# Binding the strands and loops of a cupin domain

A glutamate projects from a loop of the target, a cupin domain protein from Synechococcus sp., placing a negative charge beside a stretch of backbone open to hydrogen bonding. The starting minibinder, 68 residues long, meets this site mainly with its second and third strands.

Target: MCGCRSRDLEDDKRNKAIKIKTVFKLKMKLLTISLFGISTALSGVAYAHNYEGGITSSPIKIENKSTTVLNQQYNYPKGTPVINPLSVTLGPNESTDWHQHPVPMWIYVTKGSFTVDYGSKGKRVVKAGDSYIEAINWCHKGINGVKESKAIVVYLGESGVDNHIGCKRQ

Starting binder: QTADAAVAETERRLKAEAEENLKENESATARLRYRDEDGNITDYRLVAVRTNGRIQTHVFSRFFPARR

Computed backbone of the complex, before any changes:
Amino acid sequence: MCGCRSRDLEDDKRNKAIKIKTVFKLKMKLLTISLFGISTALSGVAYAHNYEGGITSSPIKIENKSTTVLNQQYNYPKGTPVINPLSVTLGPNESTDWHQHPVPMWIYVTKGSFTVDYGSKGKRVVKAGDSYIEAINWCHKGINGVKESKAIVVYLGESGVDNHIGCKRQ
Amino acid sequence: QTADAAVAETERRLKAEAEENLKENESATARLRYRDEDGNITDYRLVAVRTNGRIQTHVFSRFFPARR
């Protein structure tokens, strides 16, 4: 049973991947060449796009699969889990204070780019599309450039443990 | 007064206000402009967030050098 999918298909640049047609002012059209004088006007109804529905996923790139960005080993918290997601914006030329996280924190940069200064462990530039687990118990500072940057941050924390504390550069 | 002292006082006030008034998953912002003796300006944006009943503060800064 189909549903019928669909729509119809009249539309966008994804034509090539699907090999489907659209009506009217189509980028794709039926081309027929006949050497024997058929002069029937062809009305190509490229229609009824049968799109097989389903869940589509694309992986988000992550630096290191099983360590922090500084190659520290870590475990998921063993206490009562407390998940804390934040949307973070750094404005033009903004910096954070020096701070650290006692718990794992996944960070996904969604816009722009910025530098993270890890003191004696050097600096890293991160940009939109990048994700990683941030340094644990190691002081760092985010330094933004001239354009706004944004990230989603998820603390993978546990009850009774602070997510974010101030510290001095190491 | 130094910049660090001014920021610490602003953070203390923001945290006290947040402890009293901020609801779960809300945030509050305080801003401070500091000018040093050379005319350089640093703008601070302090954000308090209540998550899991606890207040967590974040400090952001932006530096504007003096004109020459």

All structures and binding effects here are computed, not measured. Each design mutates the template, meaning the best binder so far, and mutations always refer to binder residues.

## The third strand and its neighbor

F60H, in the third strand, is predicted to impair binding severely. The original Phe60 rests against target Leu90 and Thr96, whereas the histidine variant cannot be placed reliably. A smaller, more polar ring probably suits this patch poorly, and Phe60 stays.

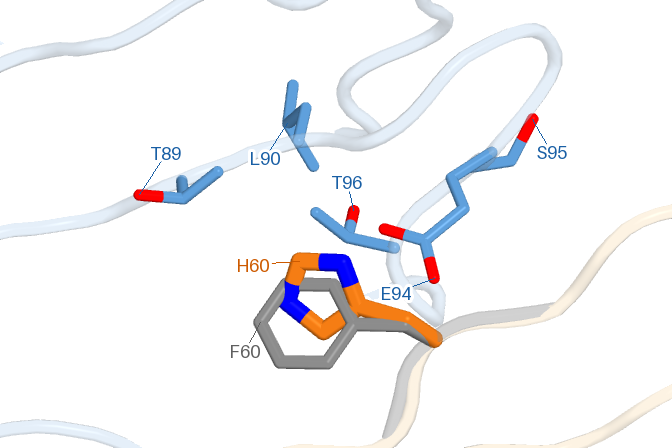
F60H overlaid on the template's pose near target Leu90 and Thr96, with the old side chain gray, the new one orange and target residues blue. Each close-up shows one of several predicted models, with close polar atoms joined by dashes; a bond that most other predictions lack is treated as absent in the text.

T51Q, in the second strand, comes out ahead in the prediction. Both residues lie against target Asn84, but the longer glutamine also hydrogen bonds to the backbone of target Pro85 as the binder shifts. That bond may explain the gain, and this design becomes the template.

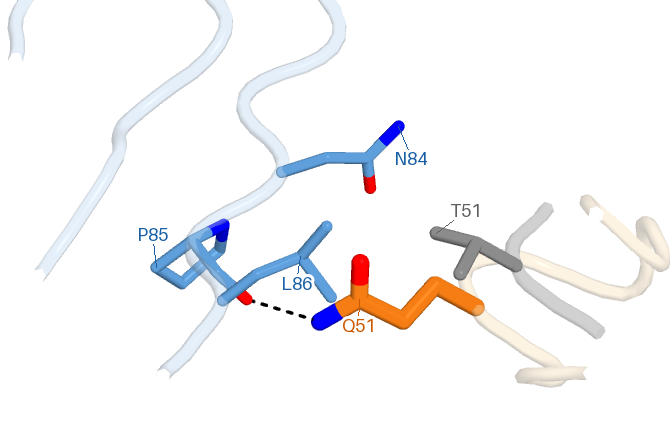
T51Q beside target Asn84, Pro85 and Leu86.

Q56N, in the third strand, leaves predicted binding about the same. Gln56 leans on target His164, while the shorter asparagine only grazes it and neighboring Asn163. The glutamine's contact seems to contribute little, and the template is unchanged.

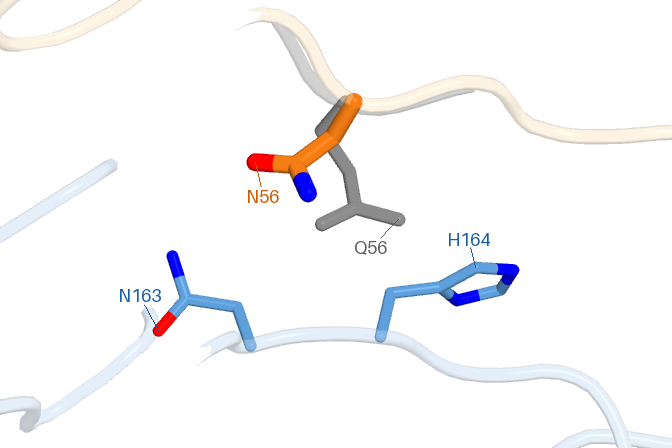
Q56N near target Asn163 and His164, with the old binder overlaid on the new pose.

Q56M is computed to be roughly neutral. In a shifted pose, the flexible, nonpolar methionine trades target His164 for Tyr155, apparently an even exchange. Gln56 remains.

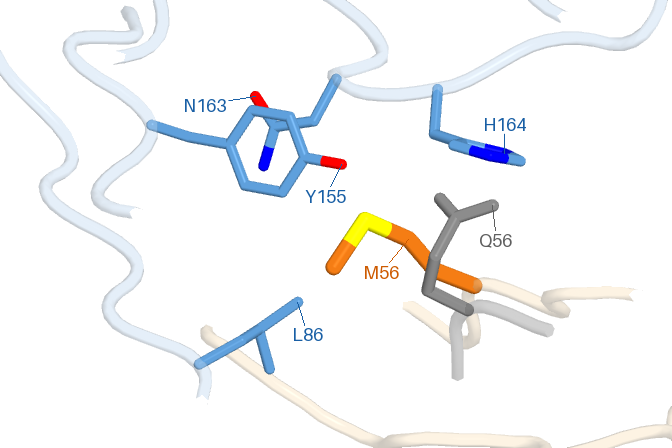
Q56M among target Leu86, Tyr155, Asn163 and His164.

A30V/R31Y/Q51S/Q56M is expected to enhance affinity. Positions 30 and 31, in the first strand, have no lasting target contact before or after. Ser51 gives up the bond to target Pro85 but hydrogen bonds to target Asn84 through both backbone and side chain. Met56 leaves target His164 to nestle among Asn84, Leu86, Tyr155 and Asn163.

As the binder resettles, its Val49 meets target Leu86, and its Asn52 exchanges target Val82 and Asn84 for a bond to the Ile83 backbone. Binder Arg54 loses its salt bridge to target Asp162 and gains a bond to the Glu158 backbone. No single mutation can take the credit, and all four enter the template.

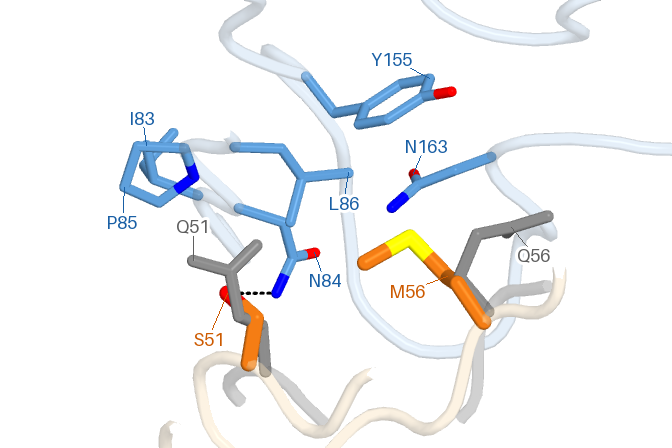
Q51S/Q56M near target Asn84, Leu86, Tyr155 and Asn163, with the old binder overlaid on the new pose.

## The helix

E17G makes no appreciable difference to predicted binding. Neither residue at this position in the binder's helix keeps in contact with the target, which may explain the indifference. The mutation is not kept.

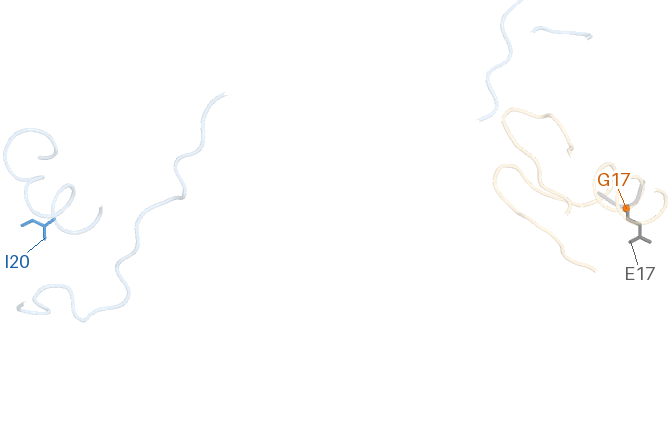
E17G shown with target Ile20.

## Facing the target's C-terminal loop

R54Y, in the third strand, is computed to be unfavorable. Arg54 hydrogen bonds to target Asn163 and to the backbone of Glu158 and Val161. Tyrosine still lies against Asn163 and bonds to its backbone, but loses the other two partners. One hydroxyl probably cannot replace arginine's several donors, so Arg54 stays.

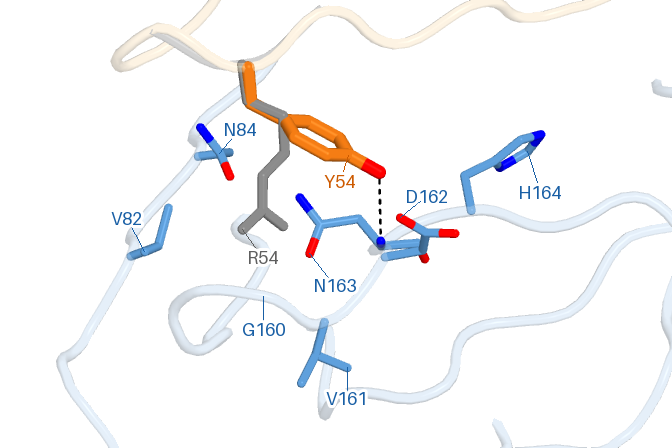
R54Y beside target Val161, Asp162 and Asn163.

H58F, further along the strand, is predicted to improve binding. His58 contacts target His164, while phenylalanine spans both His164 and Leu86. Binder Val49 loses its hold on that leucine as the pose adjusts, but a nonpolar ring plausibly covers it better. Phe58 joins the template.

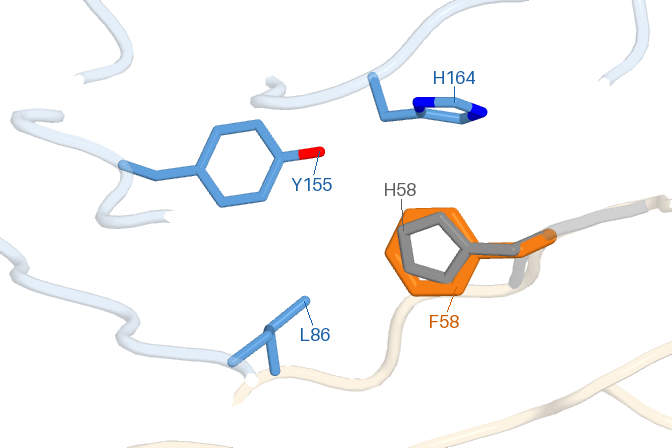
H58F with target Leu86, Tyr155 and His164.

## Across the binding sheet

R45H/F58L/F60W/S61M comes out far behind in the prediction. Arg45, in the second strand, forms a salt bridge with target Glu94 and bonds to the Thr89 backbone; histidine manages only a hydrogen bond to Glu94. Leu58 keeps target His164 but loses Leu86. Trp60 moves from target Leu90 and Thr96 to Val88, Glu94 and the Thr89 backbone. Met61 preserves the backbone pairing with target Ser95 and adds packing there and at Asp97. The new contacts apparently fail to offset the losses, and the design is dropped.

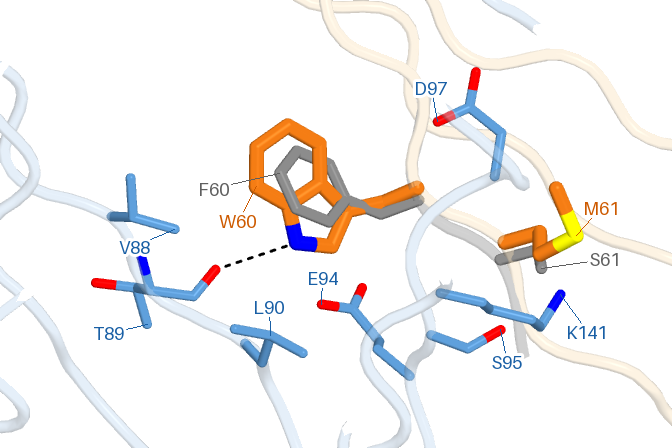
F60W/S61M among target Val88, Thr89, Leu90, Glu94, Ser95 and Asp97.

N52W/F60E/S61A/R62F is expected to reduce affinity sharply. In the template, Asn52 and Ser61 bond to the target backbone at Ile83 and Ser95, and Arg62 lies along target Asn93 and Glu94. The variant has no dependable pose to compare. Replacing Phe60 with a charge beside target Leu90 is one possible cause, though it is not isolated. The template stands.

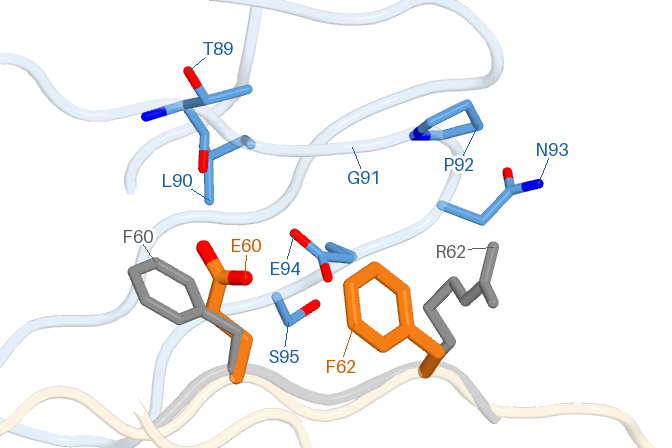
F60E/R62F overlaid on the template's pose near target Leu90, Asn93 and Glu94.

S27E/N52G/R54Q/M56Q is computed to be strongly unfavorable. Position 27, in the first strand, has no stable target contact either way. Gly52 and Gln54 lose their predecessors' hydrogen bonds, and Gln56 replaces methionine's broad packing with a bond to target Asn163. Binder Ser51 also loosens its grip on target Asn84. This end of the interface seems to come undone, and none of the mutations is kept.

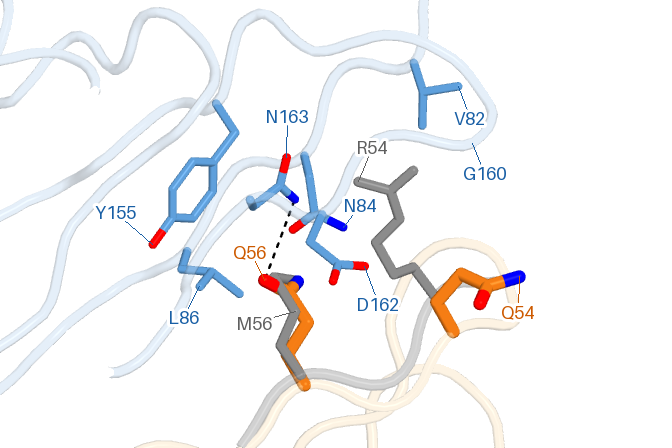
R54Q/M56Q near target Asn84, Leu86, Tyr155 and Asn163.

R45Y is predicted to impair binding greatly. Tyrosine merely brushes target Glu94, losing both the salt bridge and the bond to the Thr89 backbone. Arginine's charge and reach probably both matter, consistent with the design containing His45. Arg45 is retained.

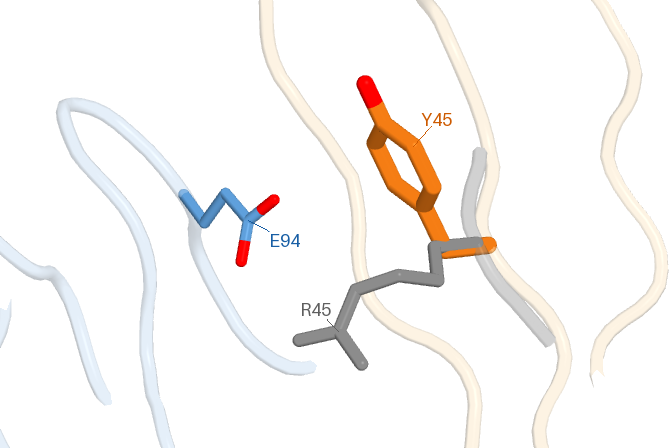
R45Y beside target Glu94, with the old binder overlaid on the new pose.

E17L/N52G/T57G/S61R comes out behind in the prediction. Leu17 gains a faint contact with target Ile18, while Gly52 loses the bond to target Ile83 and only skims Val82 and Asn84. Gly57 bonds through its backbone to target His164, which threonine hardly reached, and Arg61 keeps the pairing with target Ser95. Binder Arg62 gains a bond to the target's Pro92 backbone, and binder Arg54 swaps its hydrogen bonds for a salt bridge to target Asp162. The lost bonds may outweigh the new ones, and the template holds.

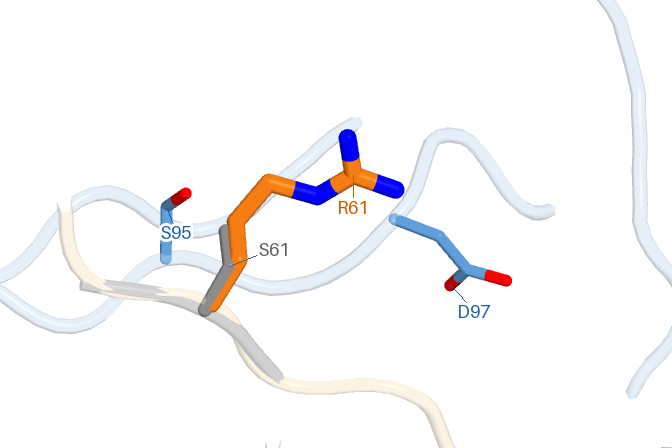
S61R near target Ser95 and Asp97, with the old binder overlaid on the new pose.

## Along the third strand

For R54F/M56F/F60N/R62F, the computed effect is highly unfavorable. No trustworthy pose emerges, so contacts cannot identify the cause. The design removes Arg54's donors and Phe60's ring, at positions already sensitive to single mutations, and also replaces the packing side chains of Met56 and Arg62. It is set aside.

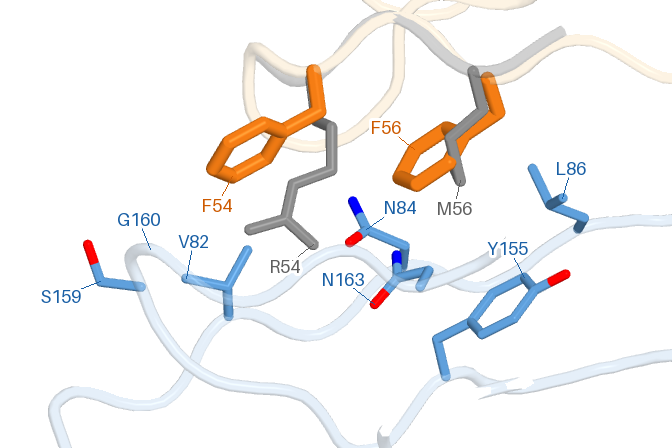
R54F/M56F overlaid on the template's pose near target Asn84, Leu86, Tyr155 and Asn163.

F58N is expected to reduce affinity. The small, polar asparagine scarcely reaches target Leu86 and His164, which phenylalanine covers. In the shifted pose, binder Val49 and Arg62 gain contacts with target Leu86 and Pro92, but packing at target Asn84 and Glu94 is lost. As the comparison with histidine suggests, a large nonpolar ring seems to fit here, and Phe58 stays.

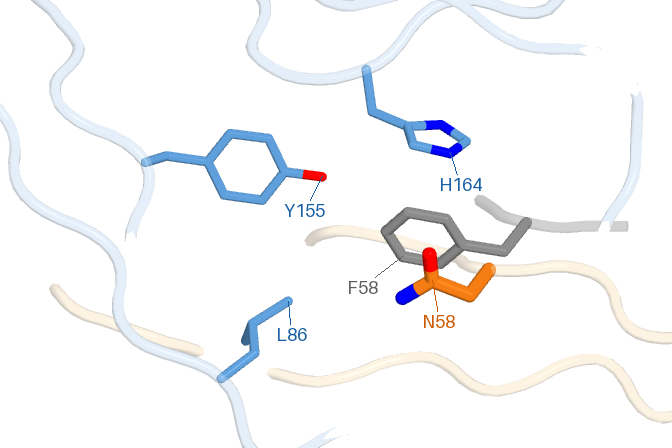
F58N with target Leu86, Tyr155 and His164.

M56Q is predicted to impair binding. Glutamine makes only glancing contact with target Asn84, Leu86, Tyr155 and Asn163, where methionine sits snugly, and binder Ser51 and Arg54 lose contacts too. Met56 is kept. These two residues were about equivalent in an earlier template, so methionine's advantage probably depends on its neighbors and the pose.

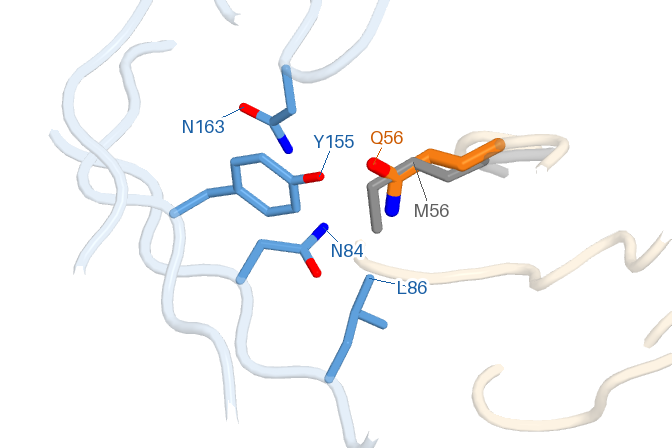
M56Q among target Asn84, Leu86, Tyr155 and Asn163.

## The interface as a whole

The best design carries A30V/R31Y/T51S/Q56M/H58F. It comes out far ahead of the starting binder in the prediction, with a confidently modelled interface.

Final binder: QTADAAVAETERRLKAEAEENLKENESATVYLRYRDEDGNITDYRLVAVRSNGRIMTFVFSRFFPARR

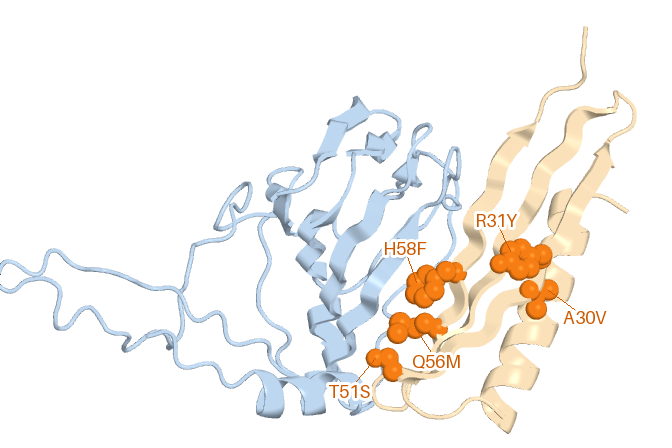
The final complex, with the target pale blue, the binder pale orange and side chains that differ from the start as orange spheres.

The predictions favor a binder strand whose Val59 and Ser61 pair with the target backbone at Asp97 and Ser95. Along it, they favor nonpolar side chains: Phe60 against target Leu90 and Thr96, Phe58 across target Leu86 and His164, and, in this setting, Met56 beside target Leu86 and Tyr155.

Around that core, they favor long, charged donors: Arg45 for target Glu94 and Thr89, and Arg54 for target Glu158, Val161 and Asn163. The small, polar Ser51 and Asn52 add bonds to target Asn84 and Ile83, though neither is tested alone. The changes to avoid, by these predictions, are polar replacements in the nonpolar core and aromatic rings in place of Arg45 or Arg54.